A minibinder against the HTH domain of ycf28

The target was the crp-type HTH domain of ycf28, a putative transcriptional regulator from Porphyra purpurea.

Target sequence: KSITNRLISLLLLLSEHNGISQNNGILIDLTITHKVLAQIIGSNRVSITRIISKLIHTKFISMQKKKVIIHDPI

Starting design, 94 residues: DDELIAMVRSRRARAEAALQRVREGGGGDPELRRQAERAIRAFSLAAPLLRFIIREDFGNASSEEELRRLREAERILAESYDSVYRLRRELAAQ

Computed backbone of the complex, before any changes:
């Protein structure tokens, strides 16, 4: 599985277990660094930072006080 | 990729089942409605991210198989948007 697949699968899993409903999506109520995400996924921090930046620029996620919000696009 | 497609389909099925429980309860049960809203949102979140993953994996599609995978992802996304819109409209009408 790609690093992108593993990262997004992890974010979706975290949203089910630690998600708080917001008007624009689900806030993952955990402060997790890119380094820790990389360790969980079996990747490196640079790769995780690149993918997260793309997800933010395409507006699939945003950051609120170092926590990820997964956006509901519909 | 096949696991992600299956996950999207599973979330759609759970959203549809949750809405059916609202219908069977006559539409007035607040807990059933909250469960349906949650399931529909879980489905809504997943489908666009599948497309993102596939585009990341096949972003420079140069083979017929890569192009076929991208078209499948676009079809799944379009079907998913239609399904989410319909499910939300039907829930609101309950």
């Amino acid at each position: 599985k790609s690093i992108t697949n593993r990262l997004i699968s992890l974010l979706l899993l975290l949203s089910e277990h630690n998600g708080i409903s917001q008007n624009n999506g689900i806030l993952i109520d955990l402060t997790i660094t890119h380094k820790v995400l990389a360790q969980i996924i079996g990747s490196n921090r640079v790769s995780i930072t690149r993918i997260i930046s793309k997800l933010i620029h395409t507006k699939f996620i945003s950051m609120q006080k170092k926590k990820v919000i997964i956006h509901d696009p519909i | 990729d096949d696991e992600l497609i299956a996950m999207v389909r599973s979330r759609r099925a759970r959203a549809e089942a949750a809405l059916q429980r609202v219908r069977e309860g006559g539409g007035g049960d607040p807990e059933l409605r909250r469960q349906a809203e949650r399931a529909i949102r879980a489905f809504s979140l997943a489908a666009p991210l599948l497309r993102f993953i596939i585009r990341e994996d096949f972003g420079n599609a140069s083979s017929e198989e890569e192009l076929r995978r991208l078209r499948e992802a676009e079809r799944i996304l379009a079907e998913s948007y239609d399904s989410v819109y319909r499910l939300r409209r039907e829930l609101a009408a309950q």

All structures and outcomes here were computed, with a predicted interface rather than an assay deciding each verdict.

The starting design rested mainly on its second helix. Binder Leu45, Pro48, Leu49, Phe52 and Ile53 covered a surface that included target Ile8, Leu12, Ile26, Leu55, Phe60 and Ile70, while binder Arg41, Ser44 and Arg88 made polar contacts with target Asp72. The first helix lay along the target's N-terminal helix, and the third touched target Ile74. Each step mutated the template, meaning the best design so far, and was compared with it.

1. L45E+E56Q+V84S ranked far lower. In the template, binder Leu45 lay against target Ile26, Ile70 and Asp72, Glu56 formed a salt bridge with target Lys54, and Val84 touched target Ile74. The mutant could not be placed reliably. A carboxylate among hydrophobic residues and beside an aspartate was a plausible cause, but any of the mutations could have contributed.

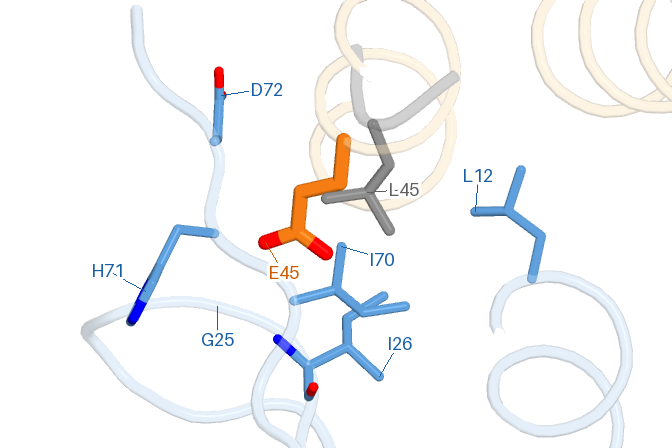
L45E near target Ile26, Ile70 and Asp72, with the old side chain in gray, the new one in orange and target residues in blue. Dashes in these pictures mark polar contacts in a single prediction; some don't hold up in repeat predictions, and the text doesn't count them.

2. E3N+E56H was predicted to bind more weakly. Both mutations removed acidic side chains that had paired with lysines: binder Glu3 with target Lys1, and Glu56 with target Lys54. Lost charge pairing may explain the result, although the new binding mode was too uncertain to inspect.

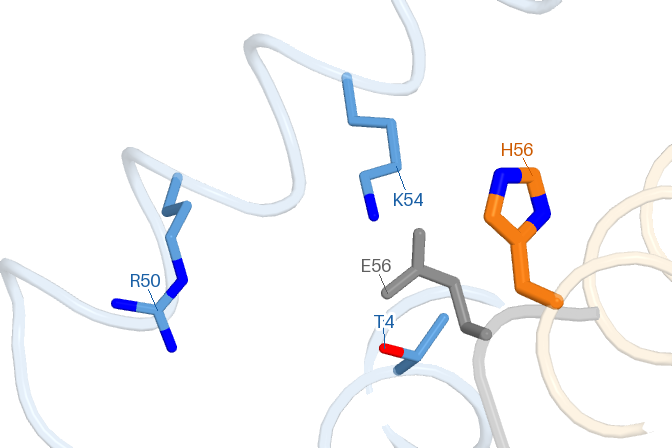
E56H beside target Thr4, Arg50 and Lys54.

3. E3Y was predicted to be neutral and was not kept. The tyrosine gave up the salt bridge to target Lys1 and instead leaned on that lysine and target Ser9. Either the bridge mattered little or the new packing made up for it.

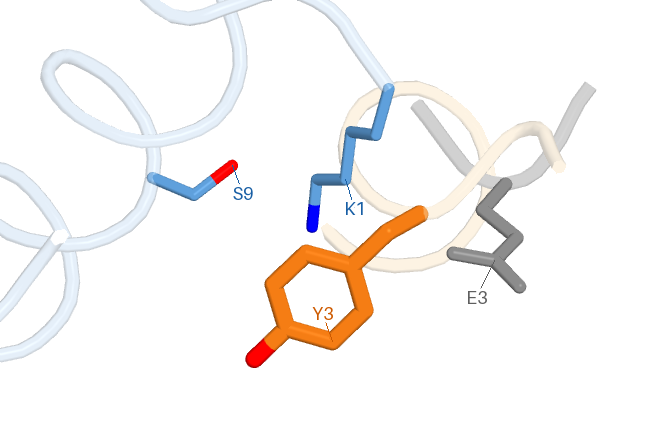
E3Y with target Lys1 and Ser9.

4. F52V+I53Y was predicted to destabilize the complex greatly. Binder Phe52 had nestled among target Thr4, Ile8, Lys54, Leu55 and Phe60, with Ile53 against target Asn5 and Ile8. No dependable pose emerged. Shrinking one side chain while enlarging its neighbor may have spoiled the fit, but their effects could not be separated.

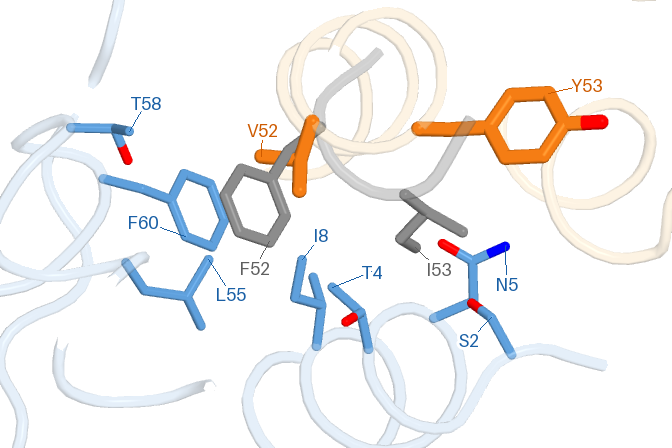
F52V+I53Y among target Asn5, Ile8, Leu55 and Phe60.

5. F52Q alone ranked far below the template. This complex also lacked a trustworthy model. Glutamine would have brought a polar amide to target Ile8, Leu55 and Phe60, whose side chains offer no hydrogen bonds to replace those made with water. The site therefore seemed to prefer a nonpolar occupant.

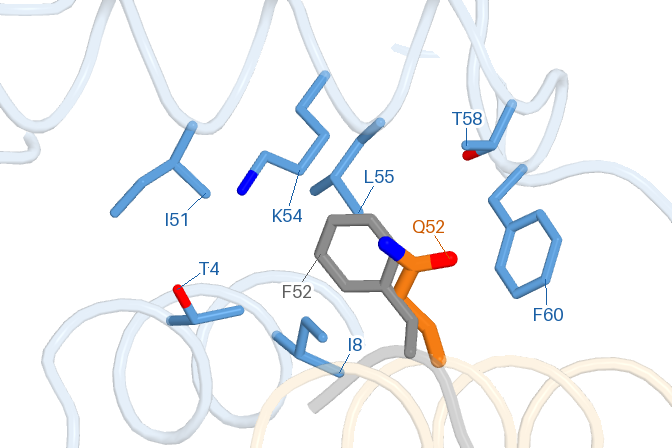
F52Q surrounded by target Thr4, Ile8, Lys54, Leu55 and Phe60.

6. M7N+D57H was expected to hurt binding. Binder residue 7 only grazed target Leu12 before and after, and His57 kept the hydrogen bond that aspartate had made to target Ser2. Nearby, binder Glu56 lost its packing against target Lys54 but gained a hydrogen bond to target Thr4. These small shifts did not clearly explain the decline.

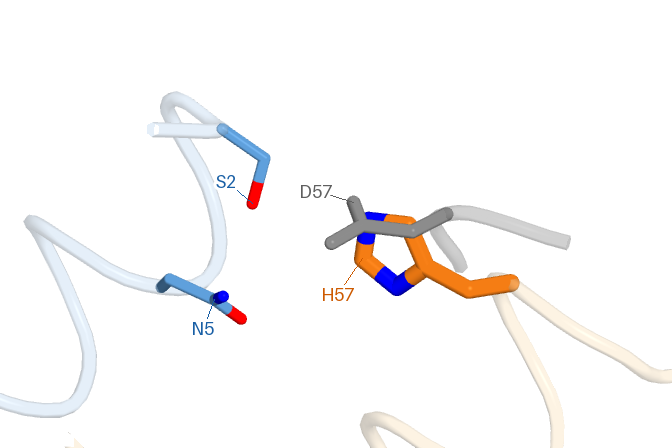
D57H next to target Ser2 and Asn5.

7. D1M was predicted to bind more tightly and became the template. Both aspartate and methionine, at the binder's N-terminus, scarcely reached target Asn5, so the benefit was probably indirect. New packing appeared between binder Leu4 and target Ile8, Ala46 and target Leu12, and Pro48 and target Ile74, while binder Glu56 and Asp57 lost contacts.

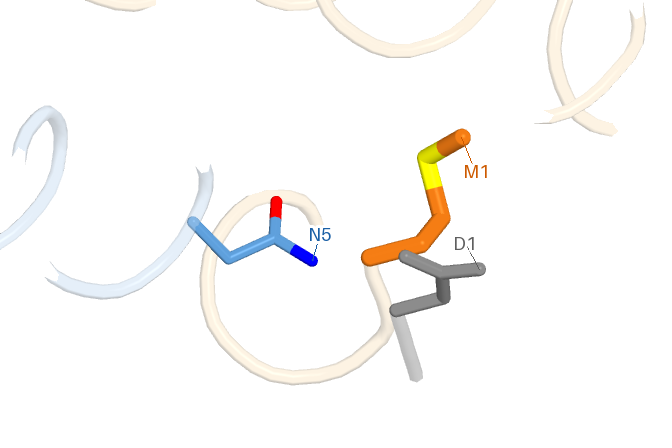
D1M and target Asn5.

8. L45V+I53A ranked far higher, and both mutations were carried forward. In the second helix, Val45 retained leucine's contacts with target Ile26, Ile70 and Asp72, whereas Ala53 largely withdrew from target Thr4, Asn5 and Ile8. In the first helix, Leu4 gained packing with target Asn5 and Ser9, and Met7 with target Leu13. Smaller side chains may have let the binder settle more snugly, though neither mutation was tested alone.

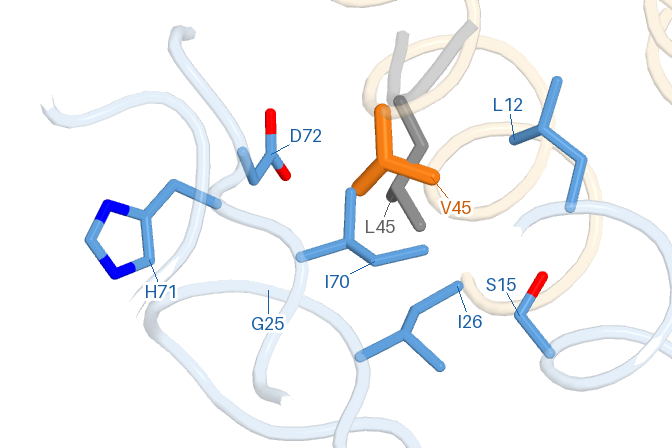
L45V facing target Ile26, Ile70 and Asp72.

9. S44I+A46H was predicted to be strongly deleterious. Binder Ile44 touched target Pro73 but could not make serine's hydrogen bond to target Asp72. His46 stayed against target Leu12 and added a hydrogen bond to target Ser15. Meanwhile, binder Leu4 lost target Ile8 and Ser9, and Met7 lost target Leu13. The added bulk may have displaced the first helix, at a cost the new contacts did not repay.

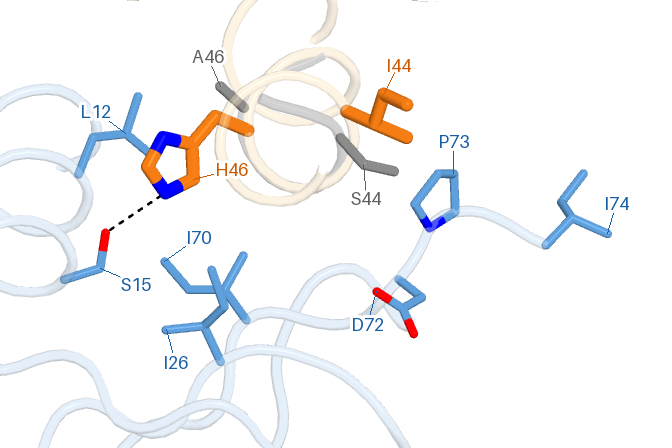
S44I+A46H with target Leu12, Ser15, Asp72 and Pro73.

10. With R11L+R88K, predicted binding was much weaker. Binder Arg11 had packed against target Leu12 and hydrogen-bonded to its backbone and to target Ser15; leucine held no lasting contact. In the third helix, Lys88 lost arginine's salt bridge to target Asp72 and merely brushed target Ile74. Keeping the charge had not preserved that interaction, perhaps because lysine has a shorter reach.

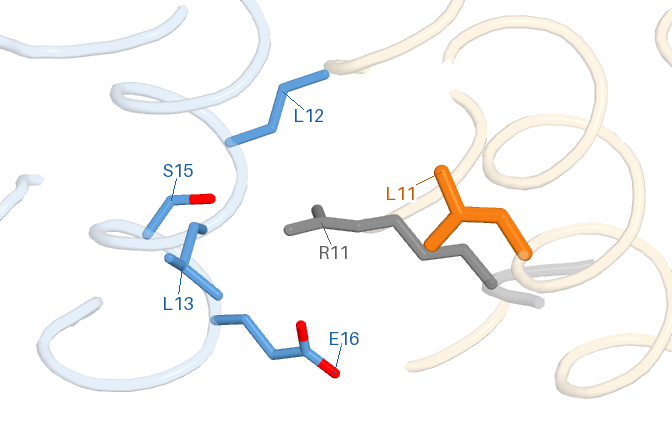
R11L opposite target Leu12, Leu13, Ser15 and Glu16.

11. E3D ranked level with the template, which stayed unchanged. The shorter acid kept the salt bridge to target Lys1 and also packed against it. Together with step 3, this suggested that binder position 3 was tolerant.

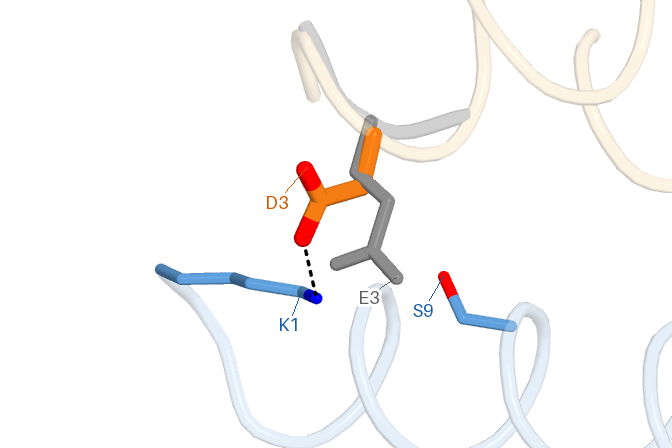
E3D beside target Lys1 and Ser9.

12. R11L+D57E was expected to hurt considerably. Binder Leu11 lost arginine's hydrogen bonds and only skimmed target Glu16, while Glu57 kept the bond to target Ser2 but lost one to target Asn5. As in step 10, binder Leu4 and Met7 lost packing. The repeated pattern suggested that Arg11 anchored the first helix, although R11L was never isolated.

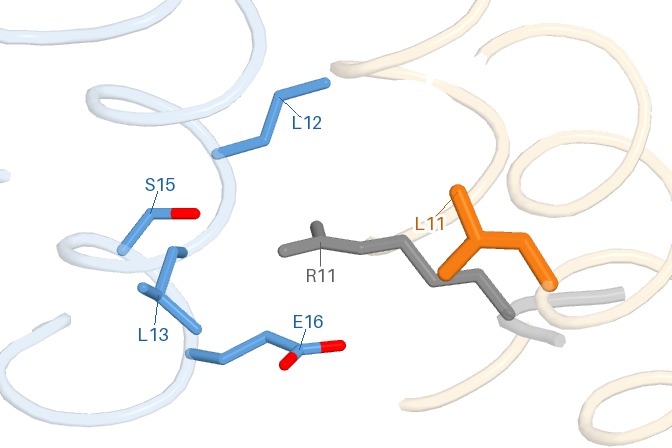
R11L near target Leu12, Ser15 and Glu16.

13. L4I+P48G+D57S was predicted to stabilize the complex and became the template. Binder Ile4 held on to target Asn5 and Ile8 but released Ser9. Gly48 had little contact left with target Phe60 and Pro73, and Ser57 gave up the hydrogen bonds to target Ser2 and Asn5. However, binder Arg38, Arg41 and Arg51 gained packing with target Ser21, Gln22 and Phe60, respectively. The benefit may have come from this adjustment along the second helix, and could not be assigned to one mutation.

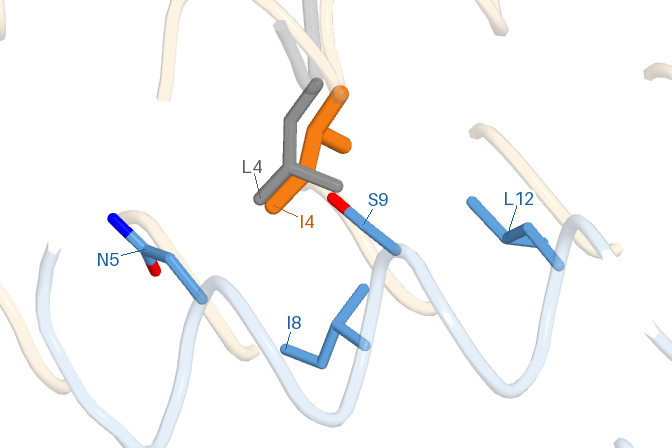
L4I among target Asn5, Ile8, Ser9 and Leu12.

14. F52P was predicted to be neutral and was not adopted. Proline kept the contacts with target Ile8, Leu55 and Phe60, losing those with target Thr4 and Lys54. Although proline often disrupts helices, its nonpolar ring may have supplied what glutamine could not. The template had also changed since step 5, which limited that comparison.

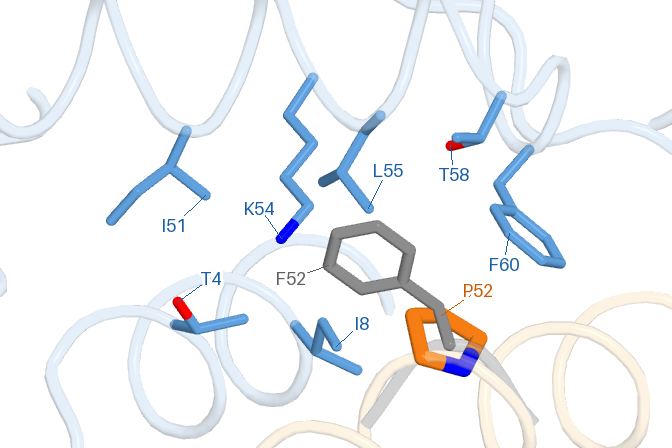
F52P with target Thr4, Ile8, Lys54, Leu55 and Phe60.

The best design came from step 13. It carried D1M+L4I+L45V+P48G+I53A+D57S, ranked far higher than the start and had a confidently modelled interface.

Final sequence: MDEIIAMVRSRRARAEAALQRVREGGGGDPELRRQAERAIRAFSVAAGLLRFAIRESFGNASSEEELRRLREAERILAESYDSVYRLRRELAAQ

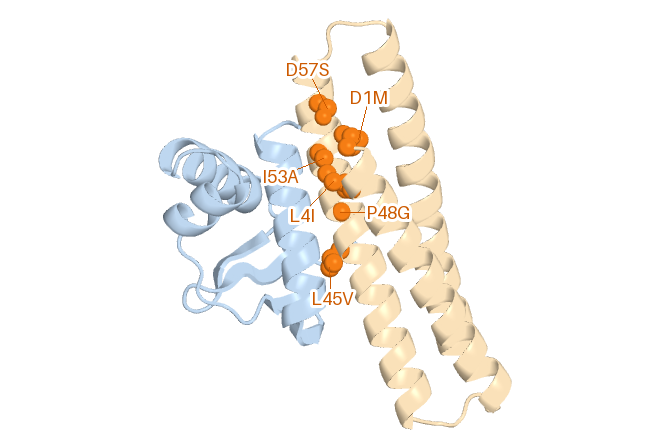
The final complex, with the target in pale blue, the binder in pale orange and side chains that differ from the start as orange spheres.

For this target, the predictions favored a nonpolar center on the binder's second helix: Val45 against target Ile26 and Ile70, Ala46 and Leu49 against target Leu12, and Phe52 against target Ile8, Leu55 and Phe60. Small residues at binder positions 48, 53 and 57 belonged to favorable combinations. Binder Ile4 and Met7 extended the packing along the target's N-terminal helix, and Tyr81, Val84 and Tyr85 covered target Ile74. Methionine was preferred to aspartate at binder position 1, while position 3 accepted varied side chains.

Around that center, the predictions favored polar partners: binder Arg11 for target Ser15, Glu16 and the Leu12 backbone, and binder Arg41, Ser44 and Arg88 for target Asp72. Binder Glu56 paired with target Lys54. They disfavored glutamine at binder position 52, along with combinations that put an acid at 45, added bulk at 44, 46 or 53, or replaced Arg11 or Glu56.